Researcher: The target is an XRE family transcriptional regulator from Enterococcus: MEIGEKIKIARNNRGFTQEELVNQLNVSRTAVSDWENGRNYPDSKTLIQISDTLNRSIDKLLKDDLEFIKNRIRQ

The starting minibinder is: SEFLDAEELNQIRTVAKTLLKALIELIKKGRGTEAIRPIIEEMPEVLKEYIKRARERGELSEEDEEIMELIEELEEVEEQQ

Predicted starting complex, target first:
Amino acid sequence: MEIGEKIKIARNNRGFTQEELVNQLNVSRTAVSDWENGRNYPDSKTLIQISDTLNRSIDKLLKDDLEFIKNRIRQ
Amino acid sequence: SEFLDAEELNQIRTVAKTLLKALIELIKKGRGTEAIRPIIEEMPEVLKEYIKRARERGELSEEDEEIMELIEELEEVEEQQ
């Protein structure tokens, strides 16, 4: 599963709008929309901030991306 | 049966660099070490497999060189912890 879908699900589970997440992370207004729609990928520091802000375990976010890579190169 | 097309290669490269940098940062700061340890152990093997297959197809890029450097850095930081 792409990280953008994970961010959207976690954001909605916390009851945040995209704008509220933008304010919490102090990023551009388009950054969250771009991540969630797969137009861009957060950098490493921002990914860690997303984990902290959404109270989502960082290992689960990283594991999904690792599984994405494994599935693409081994299938 | 194709390995990866150009868009998939770009996606893999972007994700791999972000993951490696995040892992390195977490290790250096001592954050989440037990929870991320299985990923630290598995990530180099998966990405080395990616590099090997990309090399076999003649599709390595400068971004792949950066990935190889980050793999080495991750392994060095892990050894120092």
């Amino acid at each position: 599963m792409e990280i953008g879908e994970k961010i959207k699900i976690a954001r909605n589970n916390r009851g945040f709008t995209q704008e509220e997440l933008v304010n919490q992370l102090n990023v551009s207004r388009t950054a969250v929309s771009d991540w969630e729609n797969g137009r861009n990928y957060p950098d490493s520091k921002t990914l860690i901030q997303i984990s902290d802000t959404l109270n989502r375990s960082i290992d689960k976010l990283l594991k999904d991306d690792l599984e994405f890579i494994k599935n693409r190169i081994r299938q | 049966s194709e390995f990866l097309d150009a868009e998939e290669l770009n996606q893999i490269r972007t994700v791999a660099k972000t993951l490696l940098k995040a892992l390195i940062e977490l290790i250096k700061k001592g954050r989440g070490t037990e929870a991320i340890r299985p990923i630290i152990e598995e990530m180099p093997e998966v990405l080395k497999e990616y590099i090997k297959r990309a090399r076999e197809r003649g599709e390595l890029s400068e971004e792949d060189e950066e990935i190889m450097e980050l793999i080495e850095e991750l392994e060095e930081v892990e050894e120092q912890q």

Modeller: All structures and binding effects here are computational predictions, not experimental measurements.

Researcher: The first candidate changes the binder's E to S at position 8 and E to N at position 25, both in helix 1. E8 forms a salt bridge with target R72, and E25 rests against target I48. What happens?

Modeller: The pair is expected to hurt. N25 still meets target I48, but S8 has no stable contact, and binder I12 leaves target F68 and I69. Losing the charge pairing with R72 is a plausible cause.

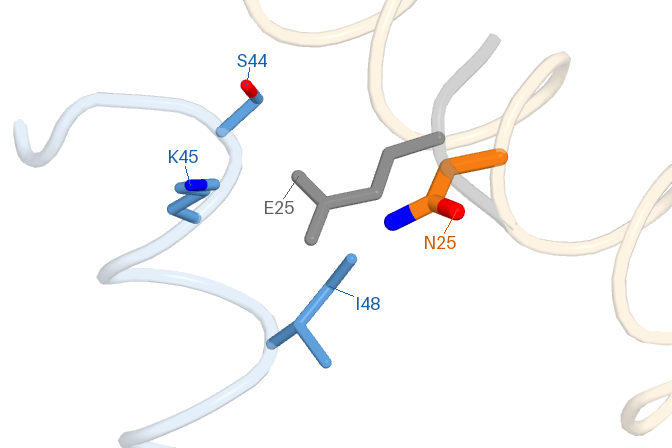
E to N at position 25 near target S44, K45 and I48, with the old side chain gray, the new one orange and target residues blue. The close-ups each come from a single predicted structure, whose polar contacts are dashed; only those that persist from model to model count as bonds in the text.

Researcher: Again from the start, what about T to V at position 18, E to I at position 25 and L to Y at position 47? T18 touches target Y41, D43 and S44, E25 touches target I48, and L47, in helix 2, meets target I69.

Modeller: These are expected to help greatly, and this becomes the running best. V18 keeps target Y41 and D43 and makes a backbone hydrogen bond to S44. I25 stays on target I48, while Y47 meets target I73. More nonpolar surface on helix 1 may suit Y41 and I48, though no replacement can be credited alone.

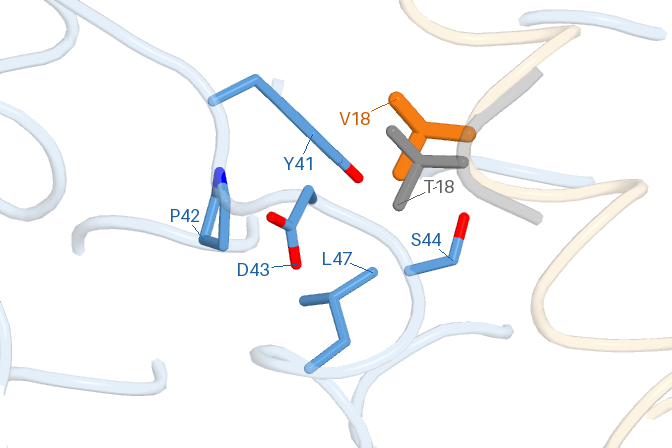
T to V at position 18, with target Y41, D43, S44 and L47.

Researcher: Next come S to N at position 1 and R to Q at position 53. The terminal S1 has no lasting contact, while R53, in helix 2, hydrogen-bonds to the backbone of target I73.

Modeller: This candidate is expected to hurt. N1 only grazes target Q75, and Q53 loses contact, probably because glutamine is too short to reach that backbone.

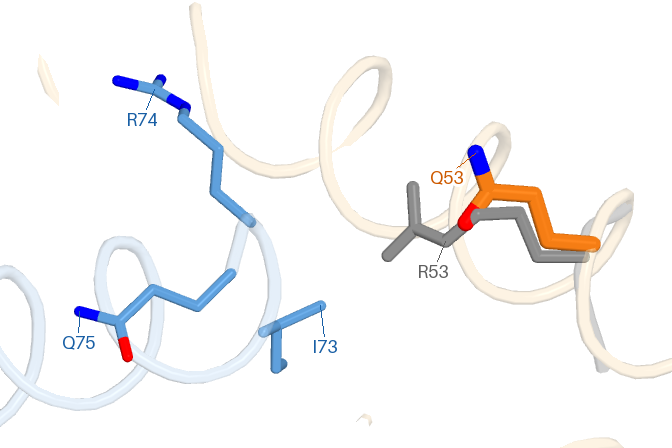
R to Q at position 53, with target I73, R74 and Q75.

Researcher: What of L to K at position 19 and L to V at position 26, in helix 1? L19 lies against target Y41, D65 and L66, and L26 against target I48 and I58.

Modeller: They are expected to hurt badly. K19 forms a salt bridge with target D65 and a hydrogen bond to the backbone of target L62, but V26 scarcely reaches I48 and the binder shifts. The new polar bonds may not repay the cost of burying a charge and shrinking a hydrophobic side chain.

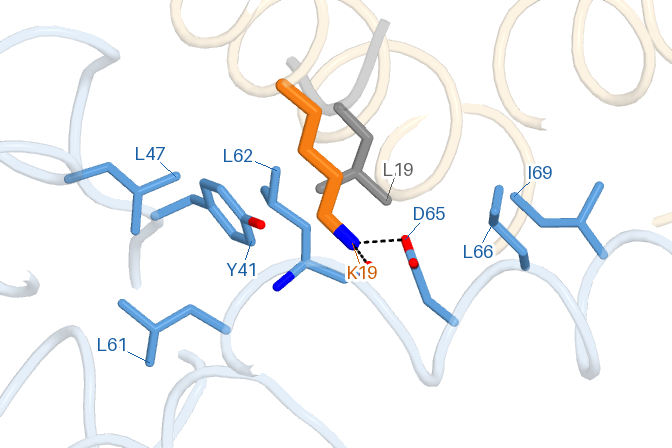
L to K at position 19, with target Y41, L62, D65 and L66.

Researcher: Consider V to R at position 18 and T to G at position 33. V18 contacts target Y41, D43 and S44, and T33, in a loop, brushes target D59.

Modeller: Together they are expected to hurt. R18 reaches target L47 and pairs with target D65, but gives up Y41 and D43, and binder V15 also leaves Y41. A compact side chain may fit this patch better, although glycine could also loosen the loop.

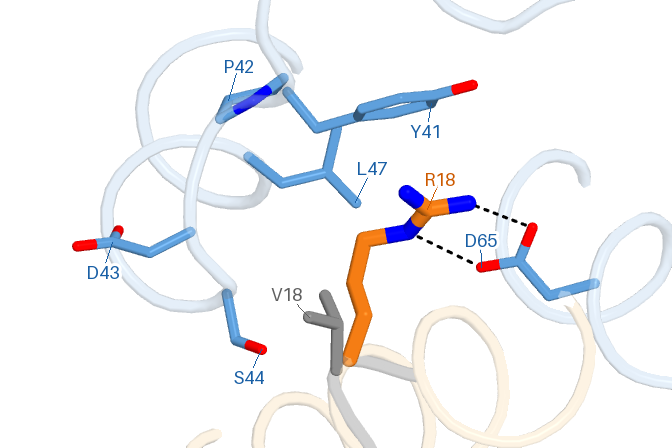
V to R at position 18, with target Y41, S44, L47 and D65.

Researcher: How about E to D at position 8 and I to K at position 25? E8 pairs with target R72, and I25 sits on target I48.

Modeller: This combination is expected to help, so both replacements join the running best. D8 keeps the salt bridge and also nestles against R72. K25 retains I48 and adds a hydrogen bond to target S44. The binder shifts, and its Q11 gains target M1, D65 and F68. Lysine may suit this spot by offering both a hydrocarbon stem and a polar tip, but its effect is not separated from that of D8.

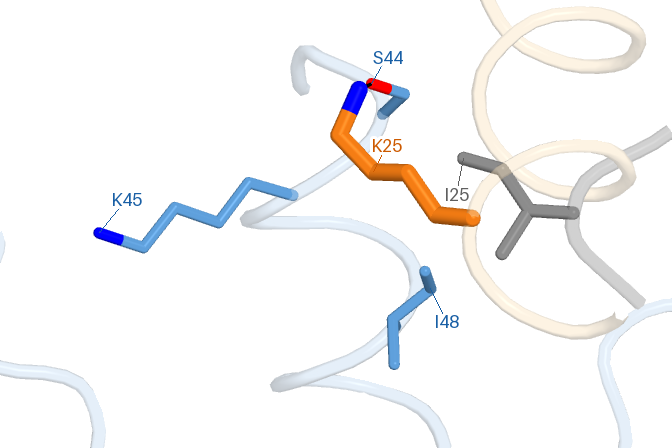
I to K at position 25, with target S44, K45 and I48.

Researcher: Now take V to I at position 15, E to T at position 49 and R to I at position 53. In helix 1, V15 touches target Y41 and I69. In helix 2, E49 pairs with target R74, and R53 bonds to the backbone of target I73.

Modeller: That set is expected to hurt severely. I15 keeps its partners and adds target D65, but T49 only rests on target I73, which I53 hardly reaches. Losing the salt bridge and backbone hydrogen bond from helix 2 seems the likeliest reason.

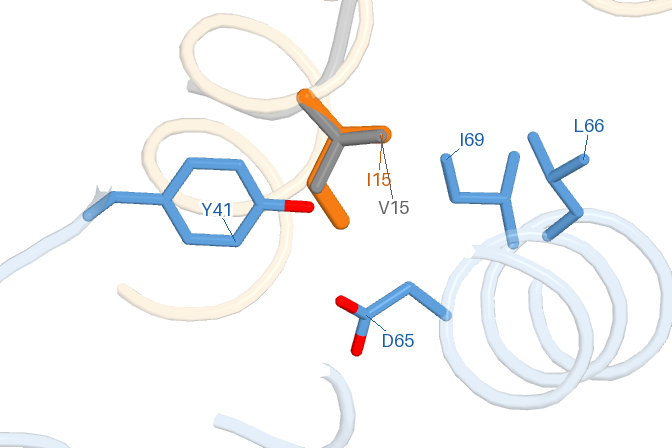
V to I at position 15, with target Y41, D65 and I69.

Researcher: What follows from Q to R at position 11 and I to F at position 39? Q11, in helix 1, touches target M1, F68 and I69 and hydrogen-bonds to D65. I39, in helix 2, meets target D59 and L66.

Modeller: These replacements are expected to hurt. R11 keeps F68 and forms salt bridges with target E2 and D65, while F39 adds target L62. Binder T14 loses target M1 and binder M43 loses target K70, but the contacts give no clear explanation.

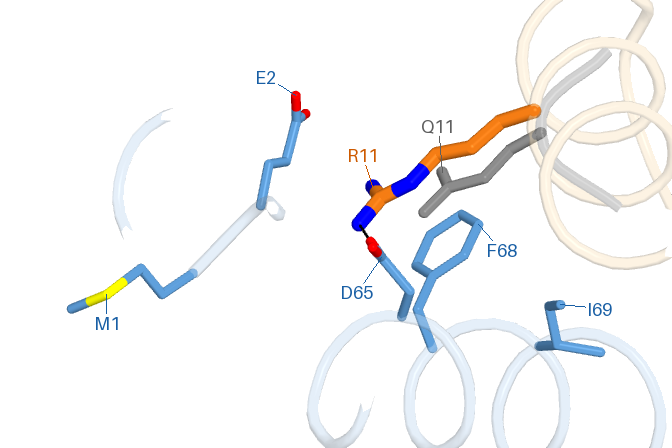
Q to R at position 11, with target M1, E2, D65 and F68.

Researcher: And E to V at position 2, in the opening loop, with L to F at position 23, in helix 1? Neither old residue has a persistent target contact.

Modeller: Predicted binding is essentially unchanged, and the running best stays. Neither new side chain engages the target, which probably explains the tolerance.

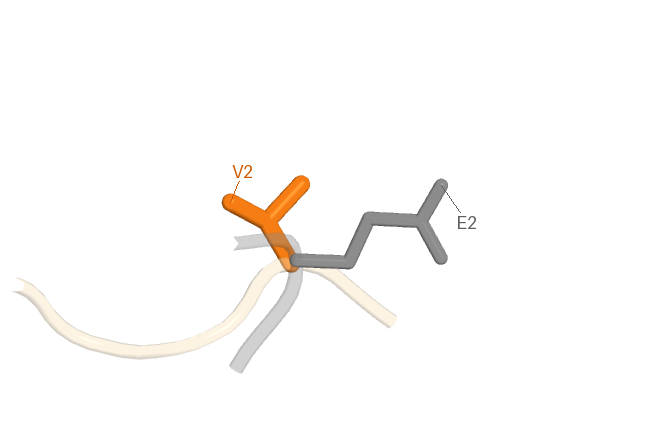
E to V at position 2, with no target residue near enough to draw.

Researcher: Another candidate has R to K at position 31 and V to E at position 46. The loop residue R31 pairs with target D52, and V46, in helix 2, lies against target K70, I73 and R74.

Modeller: It is expected to hurt a great deal. K31 preserves its salt bridge and E46 forms one with R74, but the binder moves and its D8 loses target R72. A charge at position 46 may disturb a nonpolar fit, though the shorter K31 could contribute.

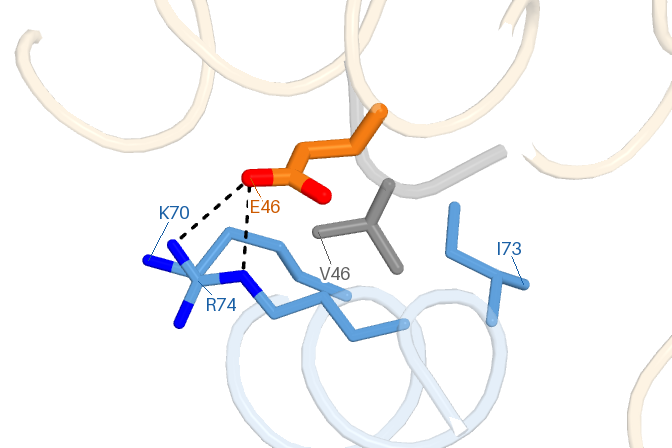
V to E at position 46, with target K70, I73 and R74 and the old binder laid onto the new pose.

Researcher: What about V to S at position 15 and Y to V at position 50? V15 contacts target Y41 and I69, and Y50, in helix 2, leans on target I73.

Modeller: The two are expected to hurt substantially. S15 hydrogen-bonds to Y41 and touches target F68 and I69, and V50 stays on I73. However, binder Q11 loses its bond to target D65. Smaller side chains probably cover these hydrophobic residues less well.

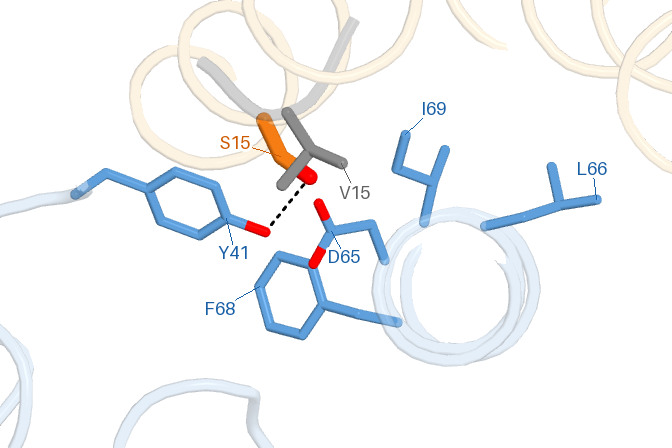
V to S at position 15, with target Y41, F68 and I69.

Researcher: Suppose the replacements are N to A at position 10, I to F at position 39 and E to T at position 49. N10, in helix 1, skims target M1, I39 touches target D59 and L66, and E49 pairs with target R74.

Modeller: They are expected to hurt markedly. A10 makes no lasting contact, F39 adds target L62, and T49 trades its salt bridge for contact with target I73. Binder M43 also loses target L66 and K70. Both candidates carrying T49 fare very poorly, which suggests the acid matters without isolating it.

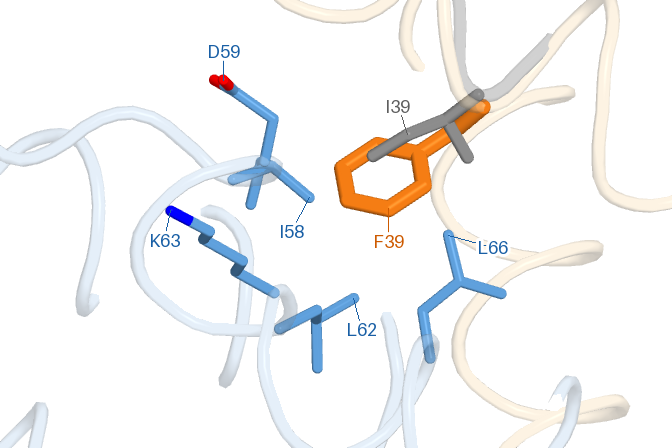
I to F at position 39, with target D59, L62 and L66.

Researcher: How do E to V at position 2, Q to R at position 11 and A to D at position 35 fare? Binder E2 has no regular partner, Q11 contacts target M1, D65, F68 and I69, and the loop residue A35 grazes target S57 and D59.

Modeller: Little difference is expected, and none is carried forward. V2 stays free, R11 again pairs with target E2 and D65, and D35 sits near the like-charged D59. Attraction and repulsion may cancel. This also hints that F39 is the greater burden in its earlier pairing with R11.

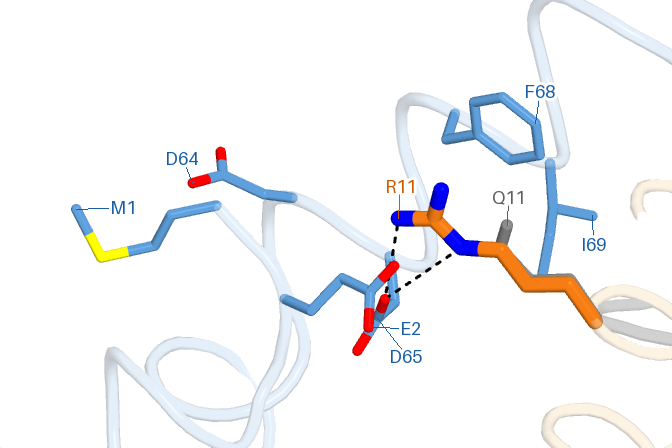
Q to R at position 11, with target E2, D64, D65 and F68.

Researcher: Next are T to W at position 14 and A to V at position 35. T14, in helix 1, touches target M1 and Y41, while A35 just reaches target S57 and D59.

Modeller: This pair is expected to hurt. W14 keeps Y41 but loses M1, and V35 remains as marginal as alanine. The bulky ring may fit poorly here.

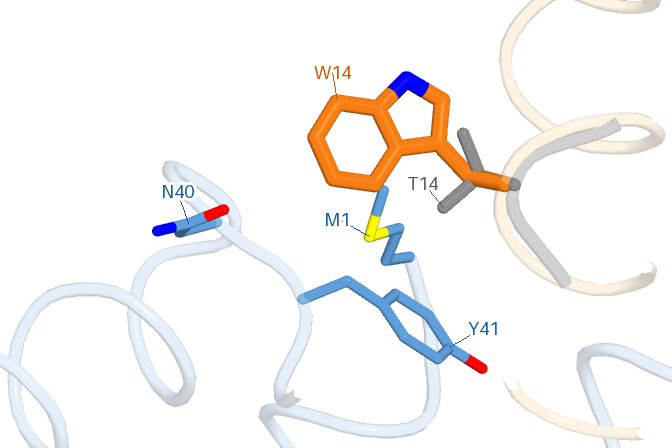
T to W at position 14, with target M1, N40 and Y41.

Researcher: What happens with D to F at position 8, V to P at position 18 and E to Y at position 49? D8 pairs with target R72, V18 rests on target Y41, D43 and L47, and E49 pairs with target R74.

Modeller: The trio is expected to hurt greatly. The binder cannot be placed reliably, so its new contacts are unknown. Proline may distort helix 1, and aromatic rings cannot replace the acids in salt bridges.

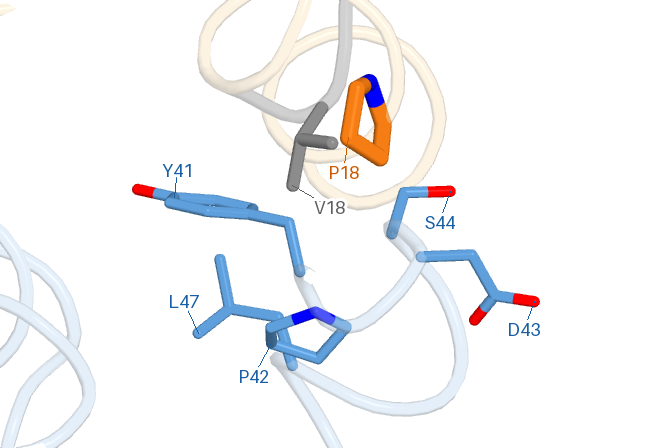
V to P at position 18, with the variant laid onto the earlier design's pose beside target Y41, D43 and L47.

Researcher: And V to I at position 15, V to R at position 18 and E to Q at position 42? V15 touches target Y41 and I69, and V18 target Y41, D43 and L47. E42, in helix 2, forms salt bridges with target K70 and R74.

Modeller: These are expected to hurt badly, and no dependable arrangement of the complex emerges. Crowding near Y41 and the lost negative charge are possible causes.

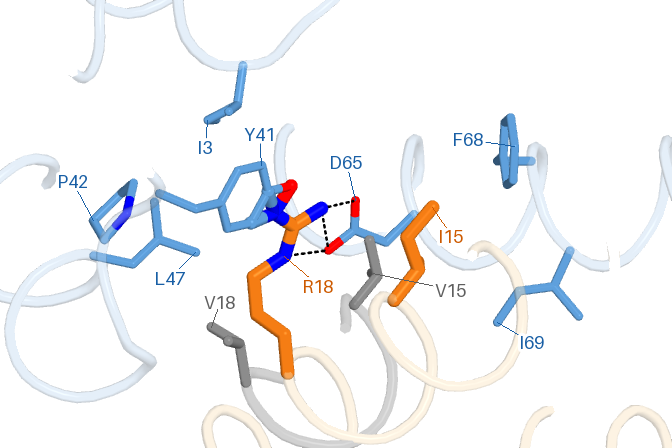
V to R at position 18 and V to I at position 15, with target Y41, L47, D65 and I69.

Researcher: Consider V to I at position 46, Y to L at position 47 and E to A at position 79. V46 meets target K70, I73 and R74, Y47 now touches target I69, and E79, in helix 3, has no stable target contact.

Modeller: The expected effect is about neutral, so the running best stands. I46 keeps the same partners, L47 only brushes I73, and A79 stays uninvolved. Position 46 seems to accept a slightly larger nonpolar group, and tyrosine at 47 appears dispensable here.

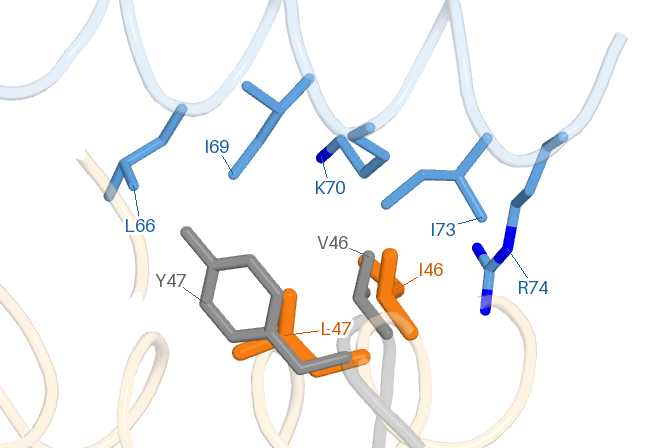
V to I at position 46 and Y to L at position 47, with target I69, K70, I73 and R74.

Researcher: What of L to G at position 4, E to M at position 42 and Y to H at position 50? L4, in the opening loop, lies on target R72, E42 pairs with target K70 and R74, and Y50 touches target I73.

Modeller: This candidate is expected to hurt. H50 keeps I73, but G4 and M42 both disengage. The lost packing and salt bridges probably share the blame.

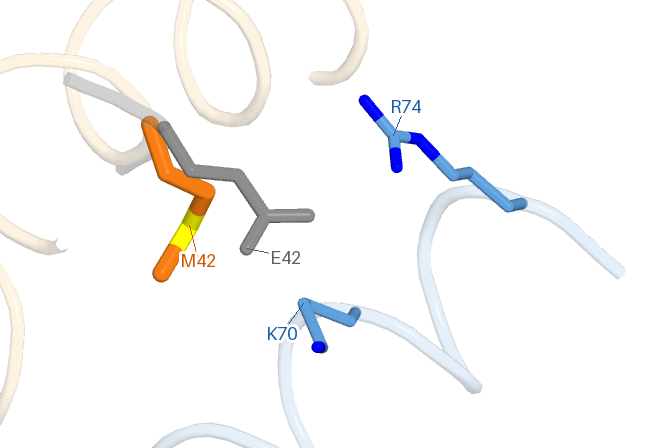
E to M at position 42, with target K70 and R74.

Researcher: Which design is best overall?

Modeller: The sixth candidate, which is predicted to bind far better than the start. It carries E to D at position 8, T to V at position 18, E to K at position 25 and L to Y at position 47, and its interface is modelled with confidence: SEFLDAEDLNQIRTVAKVLLKALIKLIKKGRGTEAIRPIIEEMPEVYKEYIKRARERGELSEEDEEIMELIEELEEVEEQQ

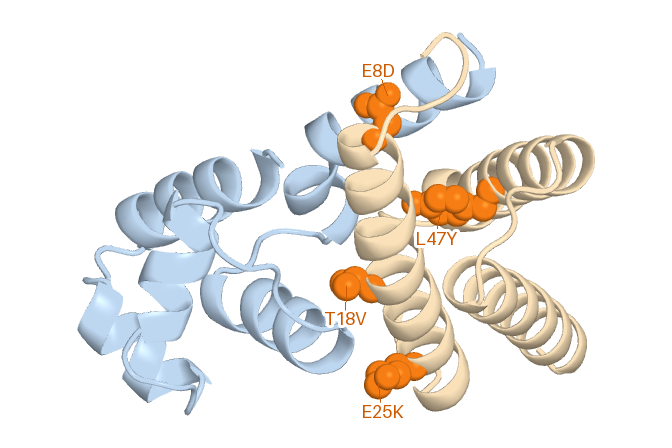
The final complex, with the target pale blue, the binder pale orange and side chains that differ from the start as orange spheres.

Researcher: What does this target want from a binder?

Modeller: The predictions favor a nonpolar face across helices 1 and 2, bordered by polar partners, though replacements come in groups and individual roles are inferred. Compact valines at binder positions 15 and 18 suit target Y41, leucines at 19 and 26 cover target L62 and I48, and I39 meets target L66. Valine or isoleucine at 46, along with Y50, covers target I73.

Around that face, they favor acids at binder positions 8, 42 and 49 for the target's basic K70, R72 and R74. Binder K25 suits target S44 and I48, R31 pairs with target D52, and R53 reaches the backbone of target I73. They disfavor removing those acids, shortening R53, adding bulky rings at 14 or 39, placing proline at 18, or putting charges at 18, 19 or 46, even when a new salt bridge forms.